Substitutions in a minibinder against a CHY-type domain protein

The starting design is a 92-residue minibinder that sets two strands and a helix against its target, a CHY-type domain-containing protein from Corynebacterium. Every structure and effect described here comes from computational prediction, not measurement.

Target: MPRIYGDTLDDAGRCTHYHSEKDVIANKCATCNKYWACYECHAAATDHSFGAMDLKTLAVLCGACGHEMTFADYTGNTNSCPRCGQLFNPGCSLHRHIYFLF

Starting design: LLKNLRFIIEKPDFKEDTALIVALVEGKPFMEIDLAVKDGRIEAGGAKSKGNSKEVQEVLDVLALNRDKIISVFKERKARNEKEPVLLNLPQ

Co-folded model of the target and the binder:
């Protein structure tokens, strides 16, 4: 399972900013090539903007089981991990923070 | 292929250069995508969808094909401070 960076509270990537049972999605920054628990964790720990990943890359991580997926895989599921069934936060898709490039 | 796929752009924020894209399938809301217009590029943020991965990718592919038109529409509306929802003509 890829390492999740940030001010994390557990191995699933729940962090000091977002730590409900469903807050297990990490996003990859194209600049530093690391998975981050949230935008704010990245901003607090780095001196660069969150780098947007190409839409067709594996850049979304389920912290519950380590399944990597595309933006379409993440968006197209019924708010759950297709591998392990872990529920995701649909209304809090880690914010209206931009992660993907067209 | 999704039937009768159409797009609306709405809720612009001209300070942050963002907007909401709503994809309609058969006249019904199917997918919402937060966009940012940045340096001649489009970036996607949060999205909500009723479709599976393949259907979502079809919507994203249409947006990617029409990147320059979306940017042009956004810039023209920003120049005129036009904030109302409008239908986008995005060839597929």

The binder's strand 4 forms backbone hydrogen bonds with the target's C-terminal tail at Y99, F100 and F102, while strand 3 adds side-chain contacts. The binder's helix 1 lies against a target helix bearing F71, A72, D73 and T75. Each mutant is made from, and compared with, the best design so far, called the parent sequence. Substitutions always refer to the binder.

Is the L35M, R41M, D61G mutant predicted to bind more or less tightly than the parent sequence?

Result: Much less tightly. In the parent, binder L35 and R41 touch target F102 and L101, and binder D61 forms a salt bridge with target K56. Glycine cannot keep that bridge and tends to loosen helices, but the mutant has no reliable placement to confirm this explanation.

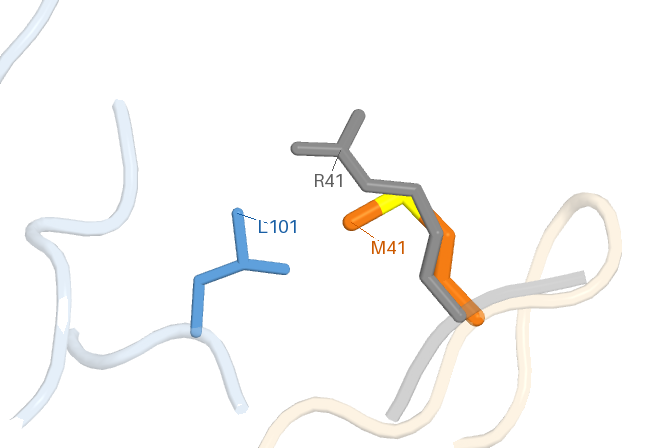
R41M near target L101, overlaid on the parent's pose, with the old side chain gray, the new one orange and the target blue. The close-ups each come from a single predicted structure, whose polar contacts are dashed; only those that persist from model to model count as bonds in the text.

What do S53M and V56Y do to the predicted strength of the complex?

Result: They weaken it greatly. On helix 1, binder S53 hydrogen-bonds to target D73, and binder V56 rests against target A72 and T75. Methionine lacks the hydroxyl and tyrosine may be too large, though the mutant's own contacts are uncertain.

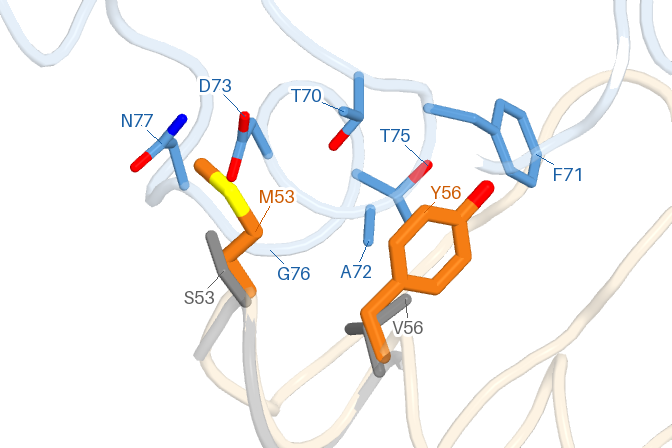
S53M and V56Y on the parent's pose, near target A72, D73 and T75.

Is L60M expected to damage binding?

Result: It is, severely. Binder L60 sits on helix 1 among target L55, F71 and A72, and this substitution alone leaves no dependable binding arrangement. Methionine is also hydrophobic, so the patch probably prefers leucine's branched shape to a flexible, unbranched chain.

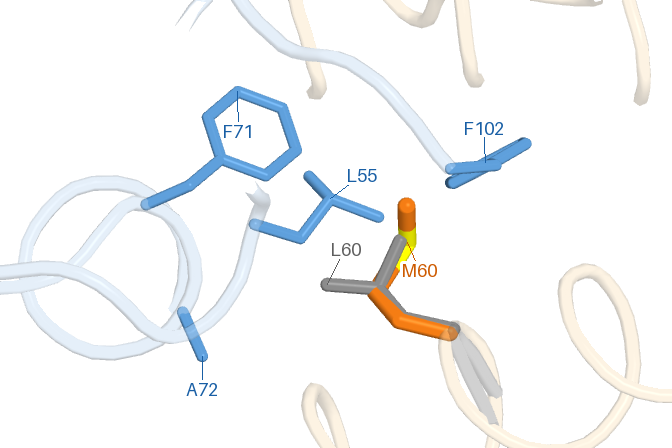
L60M on the parent's pose, among target L55, F71, A72 and F102.

Do R41A, I42T and S53R strengthen or weaken the modelled complex?

Result: They weaken it sharply. Binder R41 and I42 lie against target L101 and F102, and both replacements offer less nonpolar surface. Arginine at binder position 53 could in principle pair with target D73, but the structure is too uncertain to tell.

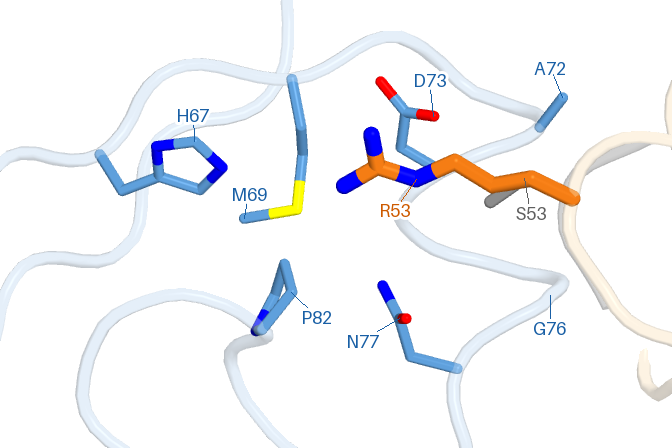
S53R on the parent's pose, near target A72, D73 and N77.

Do A36W, G51T and S53N compromise predicted binding?

Result: Yes, badly. Binder A36 touches target I98, binder G51 grazes target G76 from a loop, and binder S53 bonds to target D73. All three grow, so crowding is plausible, although no clear binding mode emerges.

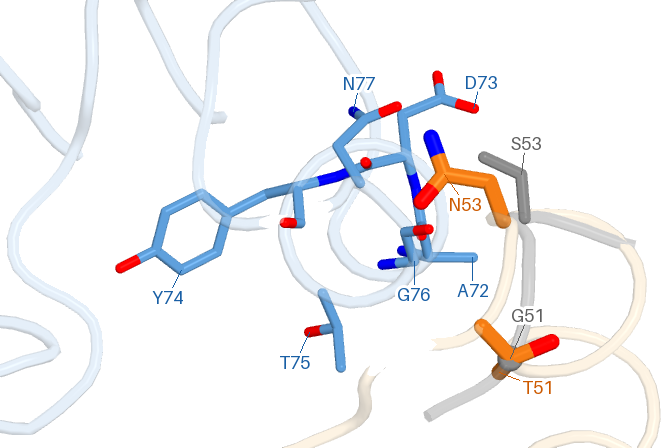
S53N and G51T on the parent's pose, near target D73, G76 and N77.

Should we expect the D34F, A47I mutant to bind more or less tightly?

Result: Far less tightly, by prediction. Phenylalanine cannot maintain the salt bridge from binder D34 to target R96, and isoleucine adds branching where binder A47 meets target F71. Either could explain why the mutant finds no convincing position.

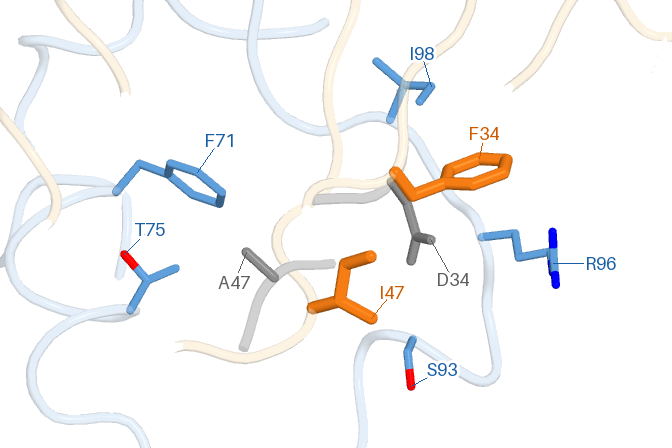
A47I and D34F with target F71, T75 and R96.

What do G46N, G51T and V56F do to computed binding strength?

Result: They reduce it greatly. Binder G46 brushes target S93 and H95, and binder G51 brushes target G76. Replacing glycines restricts the backbone, while a ring in place of binder V56 may crowd target A72 and T75. The new contacts are unresolved.

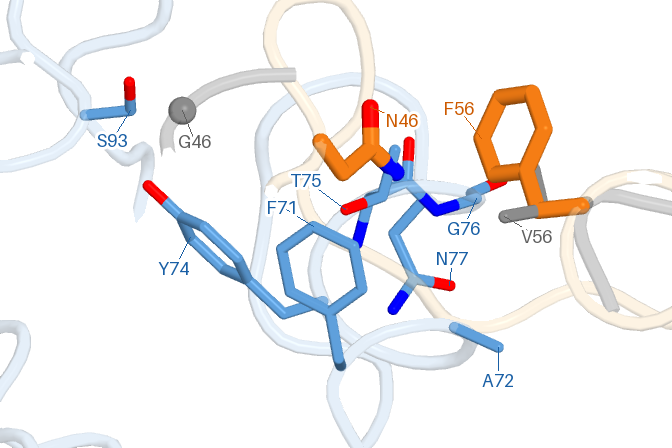
V56F and G46N on the parent's pose, near target A72, T75 and S93.

Are D34Y and R67L predicted to harm binding?

Result: They are; it suffers heavily. Binder R67 only skims target F102, whereas replacing binder D34 again removes the charge that pairs with target R96. That bridge is a suspect, but the substitution is not isolated and the mutant cannot be placed reliably.

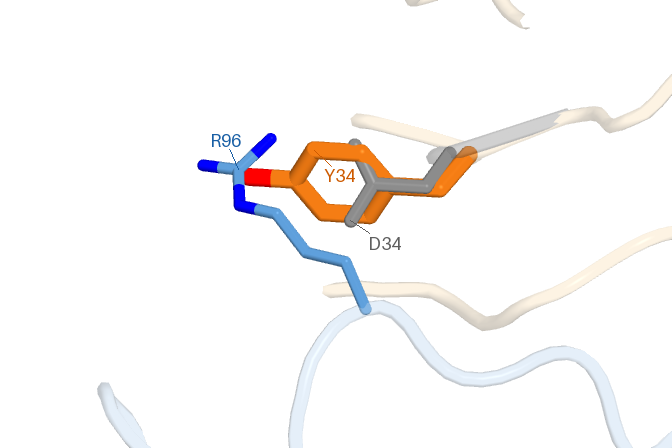
D34Y on the parent's pose, beside target R96.

Do A36S and I42L make the predicted complex stronger or weaker?

Result: Much weaker. Serine brings a polar group to the contact between binder A36 and target I98, while leucine reshapes the side chain facing target F102. Both changes are modest, and without a trustworthy structure their effects cannot be separated.

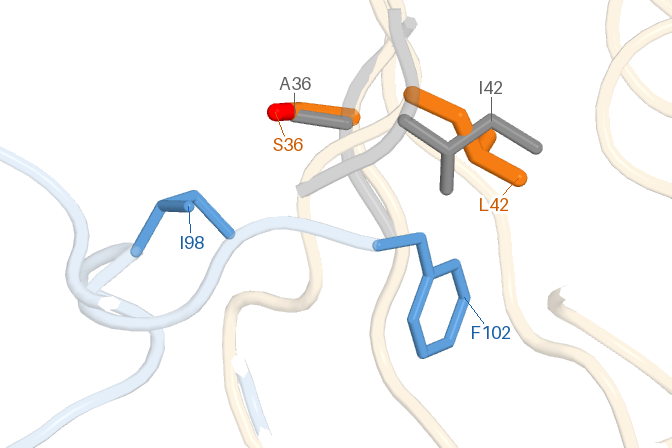
I42L and A36S on the parent's pose, with target I98 and F102.

Do E43S, S53M and D61Y compromise modelled binding?

Result: Yes, severely. Serine shortens binder E43, which reaches target A52 and I98. The other substitutions remove the groups that bond to target D73 and K56. Losing both polar links from helix 1 may be why no definite arrangement appears.

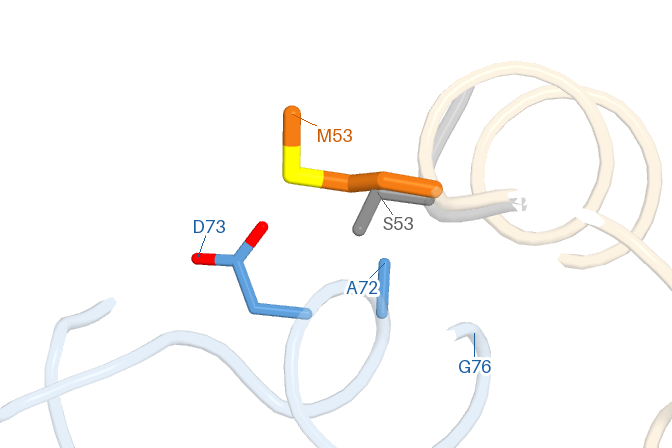
S53M on the parent's pose, near target A72, D73 and G76.

Is predicted affinity higher or lower with R41K, I42V and L60F?

Result: Far lower. Each substitution keeps its broad chemical class, yet the mutant's position becomes uncertain. The side chains facing target L101 and F102 shrink, while phenylalanine may overfill the space beside target L55, F71 and A72. This fits the sensitivity to shape suggested by L60M.

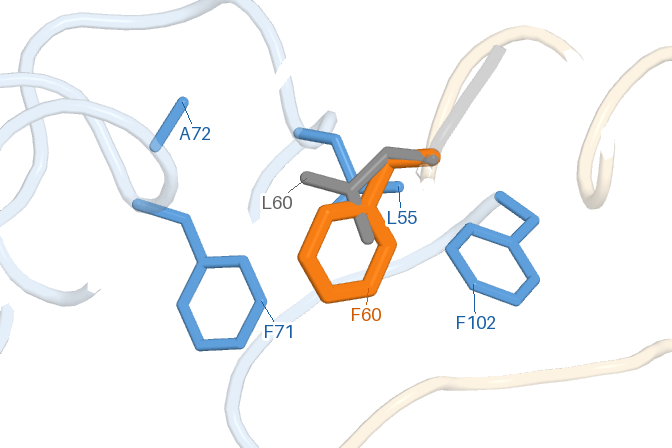
L60F on the parent's pose, among target L55, F71, A72 and F102.

What do I42K, A44F and N52Q do to the modelled complex?

Result: They weaken it drastically. Binder N52 only grazes target G76, but binder I42 and A44 make the backbone bonds to the target's tail. A charge beside target F102, or a ring replacing a methyl group, could disrupt that pairing, though no reliable structure shows it.

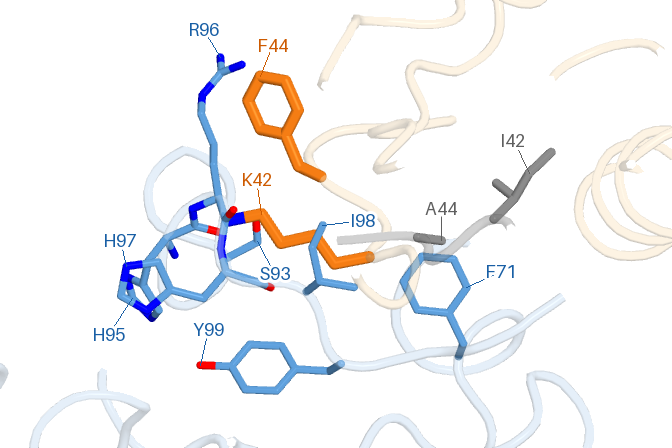
A44F and I42K on the parent's pose, near target F71, I98 and Y99.

Does L63A damage predicted binding?

Result: It does, greatly. Binder L63 reaches from helix 1 to target F102, and trimming it is enough to lose a well-defined complex. Leucine probably helps bury that aromatic ring, and may also support the binder's own fold.

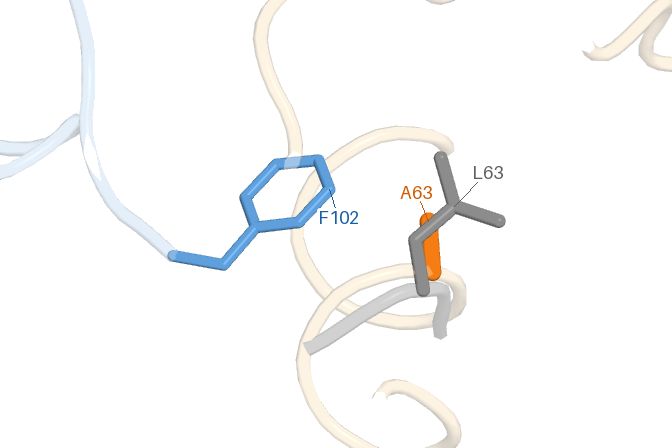
L63A on the parent's pose, beside target F102.

Do L35V, R41Y and A47L strengthen or weaken the computed complex?

Result: They strengthen it. Binder L47 keeps the contact with target F71 and also reaches target T75. Binder Y41 meets target L101 as arginine did, now offering an aromatic face suited to a nonpolar neighbor. Binder V35 loses the contact with target F102. No single substitution can take the credit, and all three enter the parent sequence.

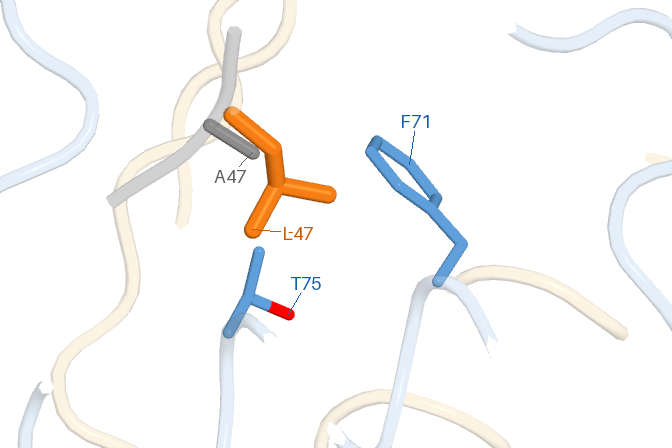
A47L with target F71 and T75.

Do I42R and Q57F compromise expected binding relative to this parent sequence?

Result: Yes, heavily. Arginine puts a charge where binder I42 meets target F102, as lysine did earlier, and phenylalanine adds a rigid ring where binder Q57 touches target A72. Either might unseat the binder, whose position is now unclear.

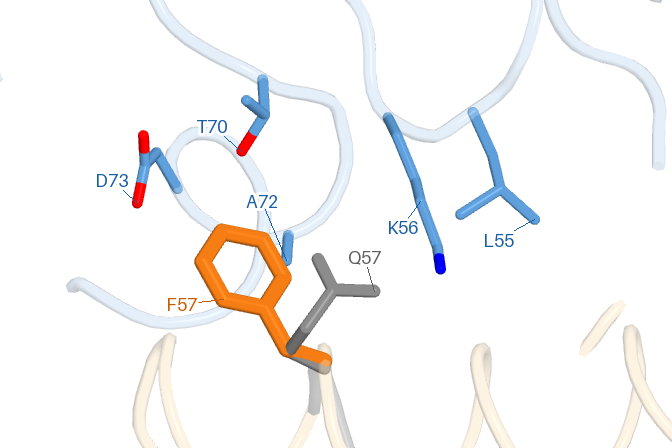
Q57F on the parent's pose, near target L55, K56 and A72.

Is the A44I, G45N, R67F mutant predicted to hold the target more or less tightly?

Result: Much less tightly. In the parent, binder A44 bonds to the backbone of target Y99 and F100, binder G45 skims target H97 and I98, and binder R67 leans on target F102. Extra bulk on strand 4 may push the backbones apart, though the mutant's geometry is unresolved.

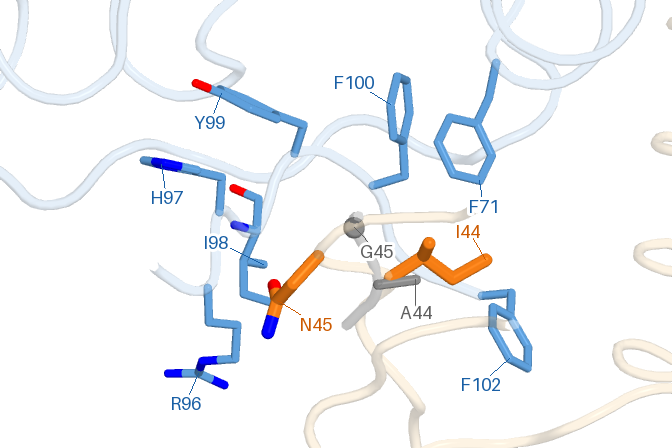
A44I and G45N on the parent's pose, near target H97, I98, Y99 and F100.

What do L47D and D61E do to predicted affinity?

Result: They lower it sharply. Aspartate brings a charge to where binder L47 meets target F71 and T75. Glutamate keeps the charge facing target K56 but lengthens its reach. The first seems the harsher change, but there is no dependable structure to decide.

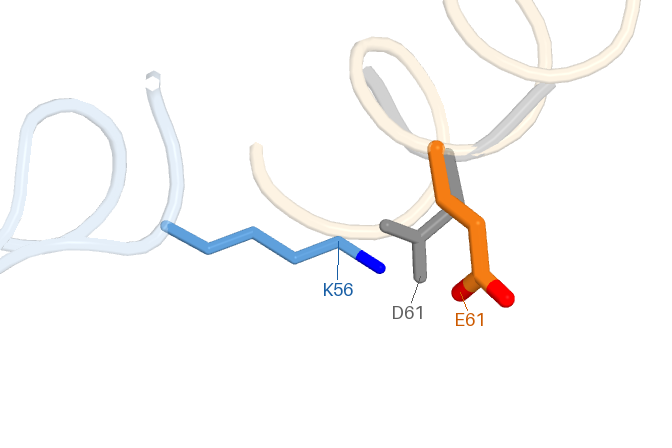
D61E on the parent's pose, beside target K56.

Is E43Y expected to damage binding?

Result: It isn't; predicted binding improves greatly. Binder E43 touches target I98 in the parent, whereas tyrosine spans target A52, H97 and L101. The binder shifts, bringing its A36 to target H97 and its A44 to target F71, while losing a backbone bond to target Y99. The broad ring probably covers this largely nonpolar surface better than a carboxylate does. E43Y joins the parent sequence.

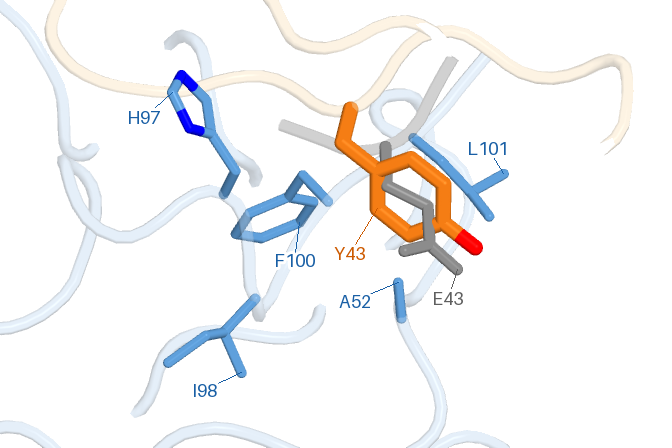
E43Y with target A52, H97, I98, F100 and L101.

Do I42L and L47A strengthen or weaken the predicted complex?

Result: They strengthen it. Binder L42 keeps both the backbone bond and the side-chain contact with target F102. Binder A47, the starting residue restored, retains target F71 but gives up T75. The binder shifts again: its A36 and Y43 trade target H97 for Y99, its A44 gains target F102, and its I33 leaves target F71.

Contacts at the substituted positions do not explain the gain, so the shift may matter. Both substitutions are kept. I42L fared poorly alongside A36S, which suggests that the serine or the earlier background was responsible.

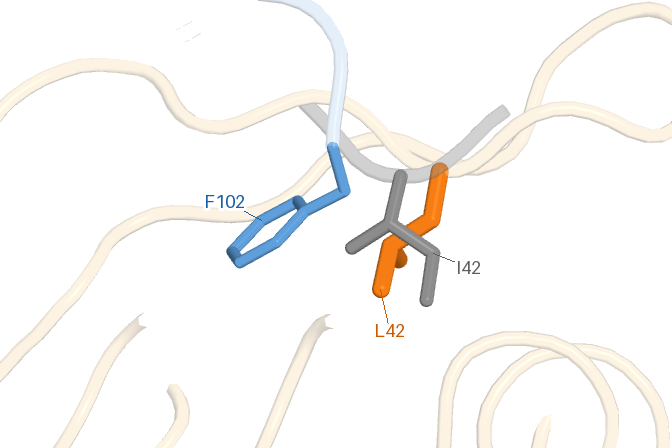
I42L beside target F102.

The best design of the series carries L35V, R41Y, I42L and E43Y, and is predicted to bind far better than the start, with a well-defined interface.

Final design: LLKNLRFIIEKPDFKEDTALIVALVEGKPFMEIDVAVKDGYLYAGGAKSKGNSKEVQEVLDVLALNRDKIISVFKERKARNEKEPVLLNLPQ

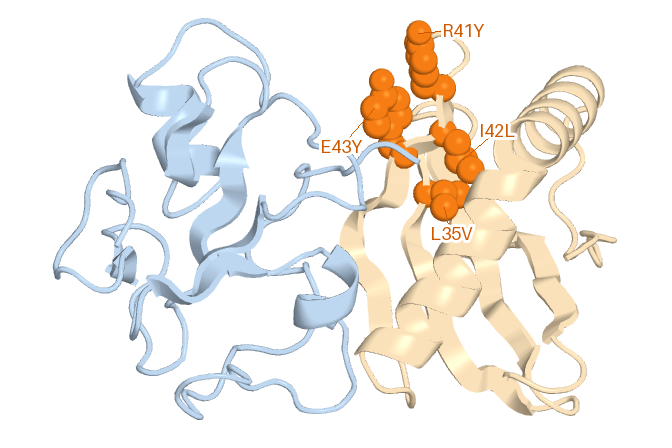
The final complex, with the target pale blue, the binder pale orange and side chains that differ from the start as orange spheres.

Against this target, the predictions favor a strand that pairs with the tail, through backbone bonds from binder L42 to target F102 and from binder A44 to target F100. On the binder, they favor an aliphatic residue at 42, alanine at 44 and especially tyrosine at 43, the only gain traced to a single substitution. That ring ends up against target A52, Y99, F100 and L101. Tyrosine also suits binder position 41, and either alanine or leucine can serve at 47.

On the binder's helix, the predictions favor leucine at 60 and 63, which together cover target L55, F71, A72 and F102. Both L60M and L63A are very costly alone. With less certainty, they favor keeping binder V56 compact and preserving the polar links from binder S53 to target D73 and from binder D61 to target K56. They disfavor charge at binder positions 42 and 47 and bulk at 44 and 56, although those warnings come from mutants with several substitutions at once.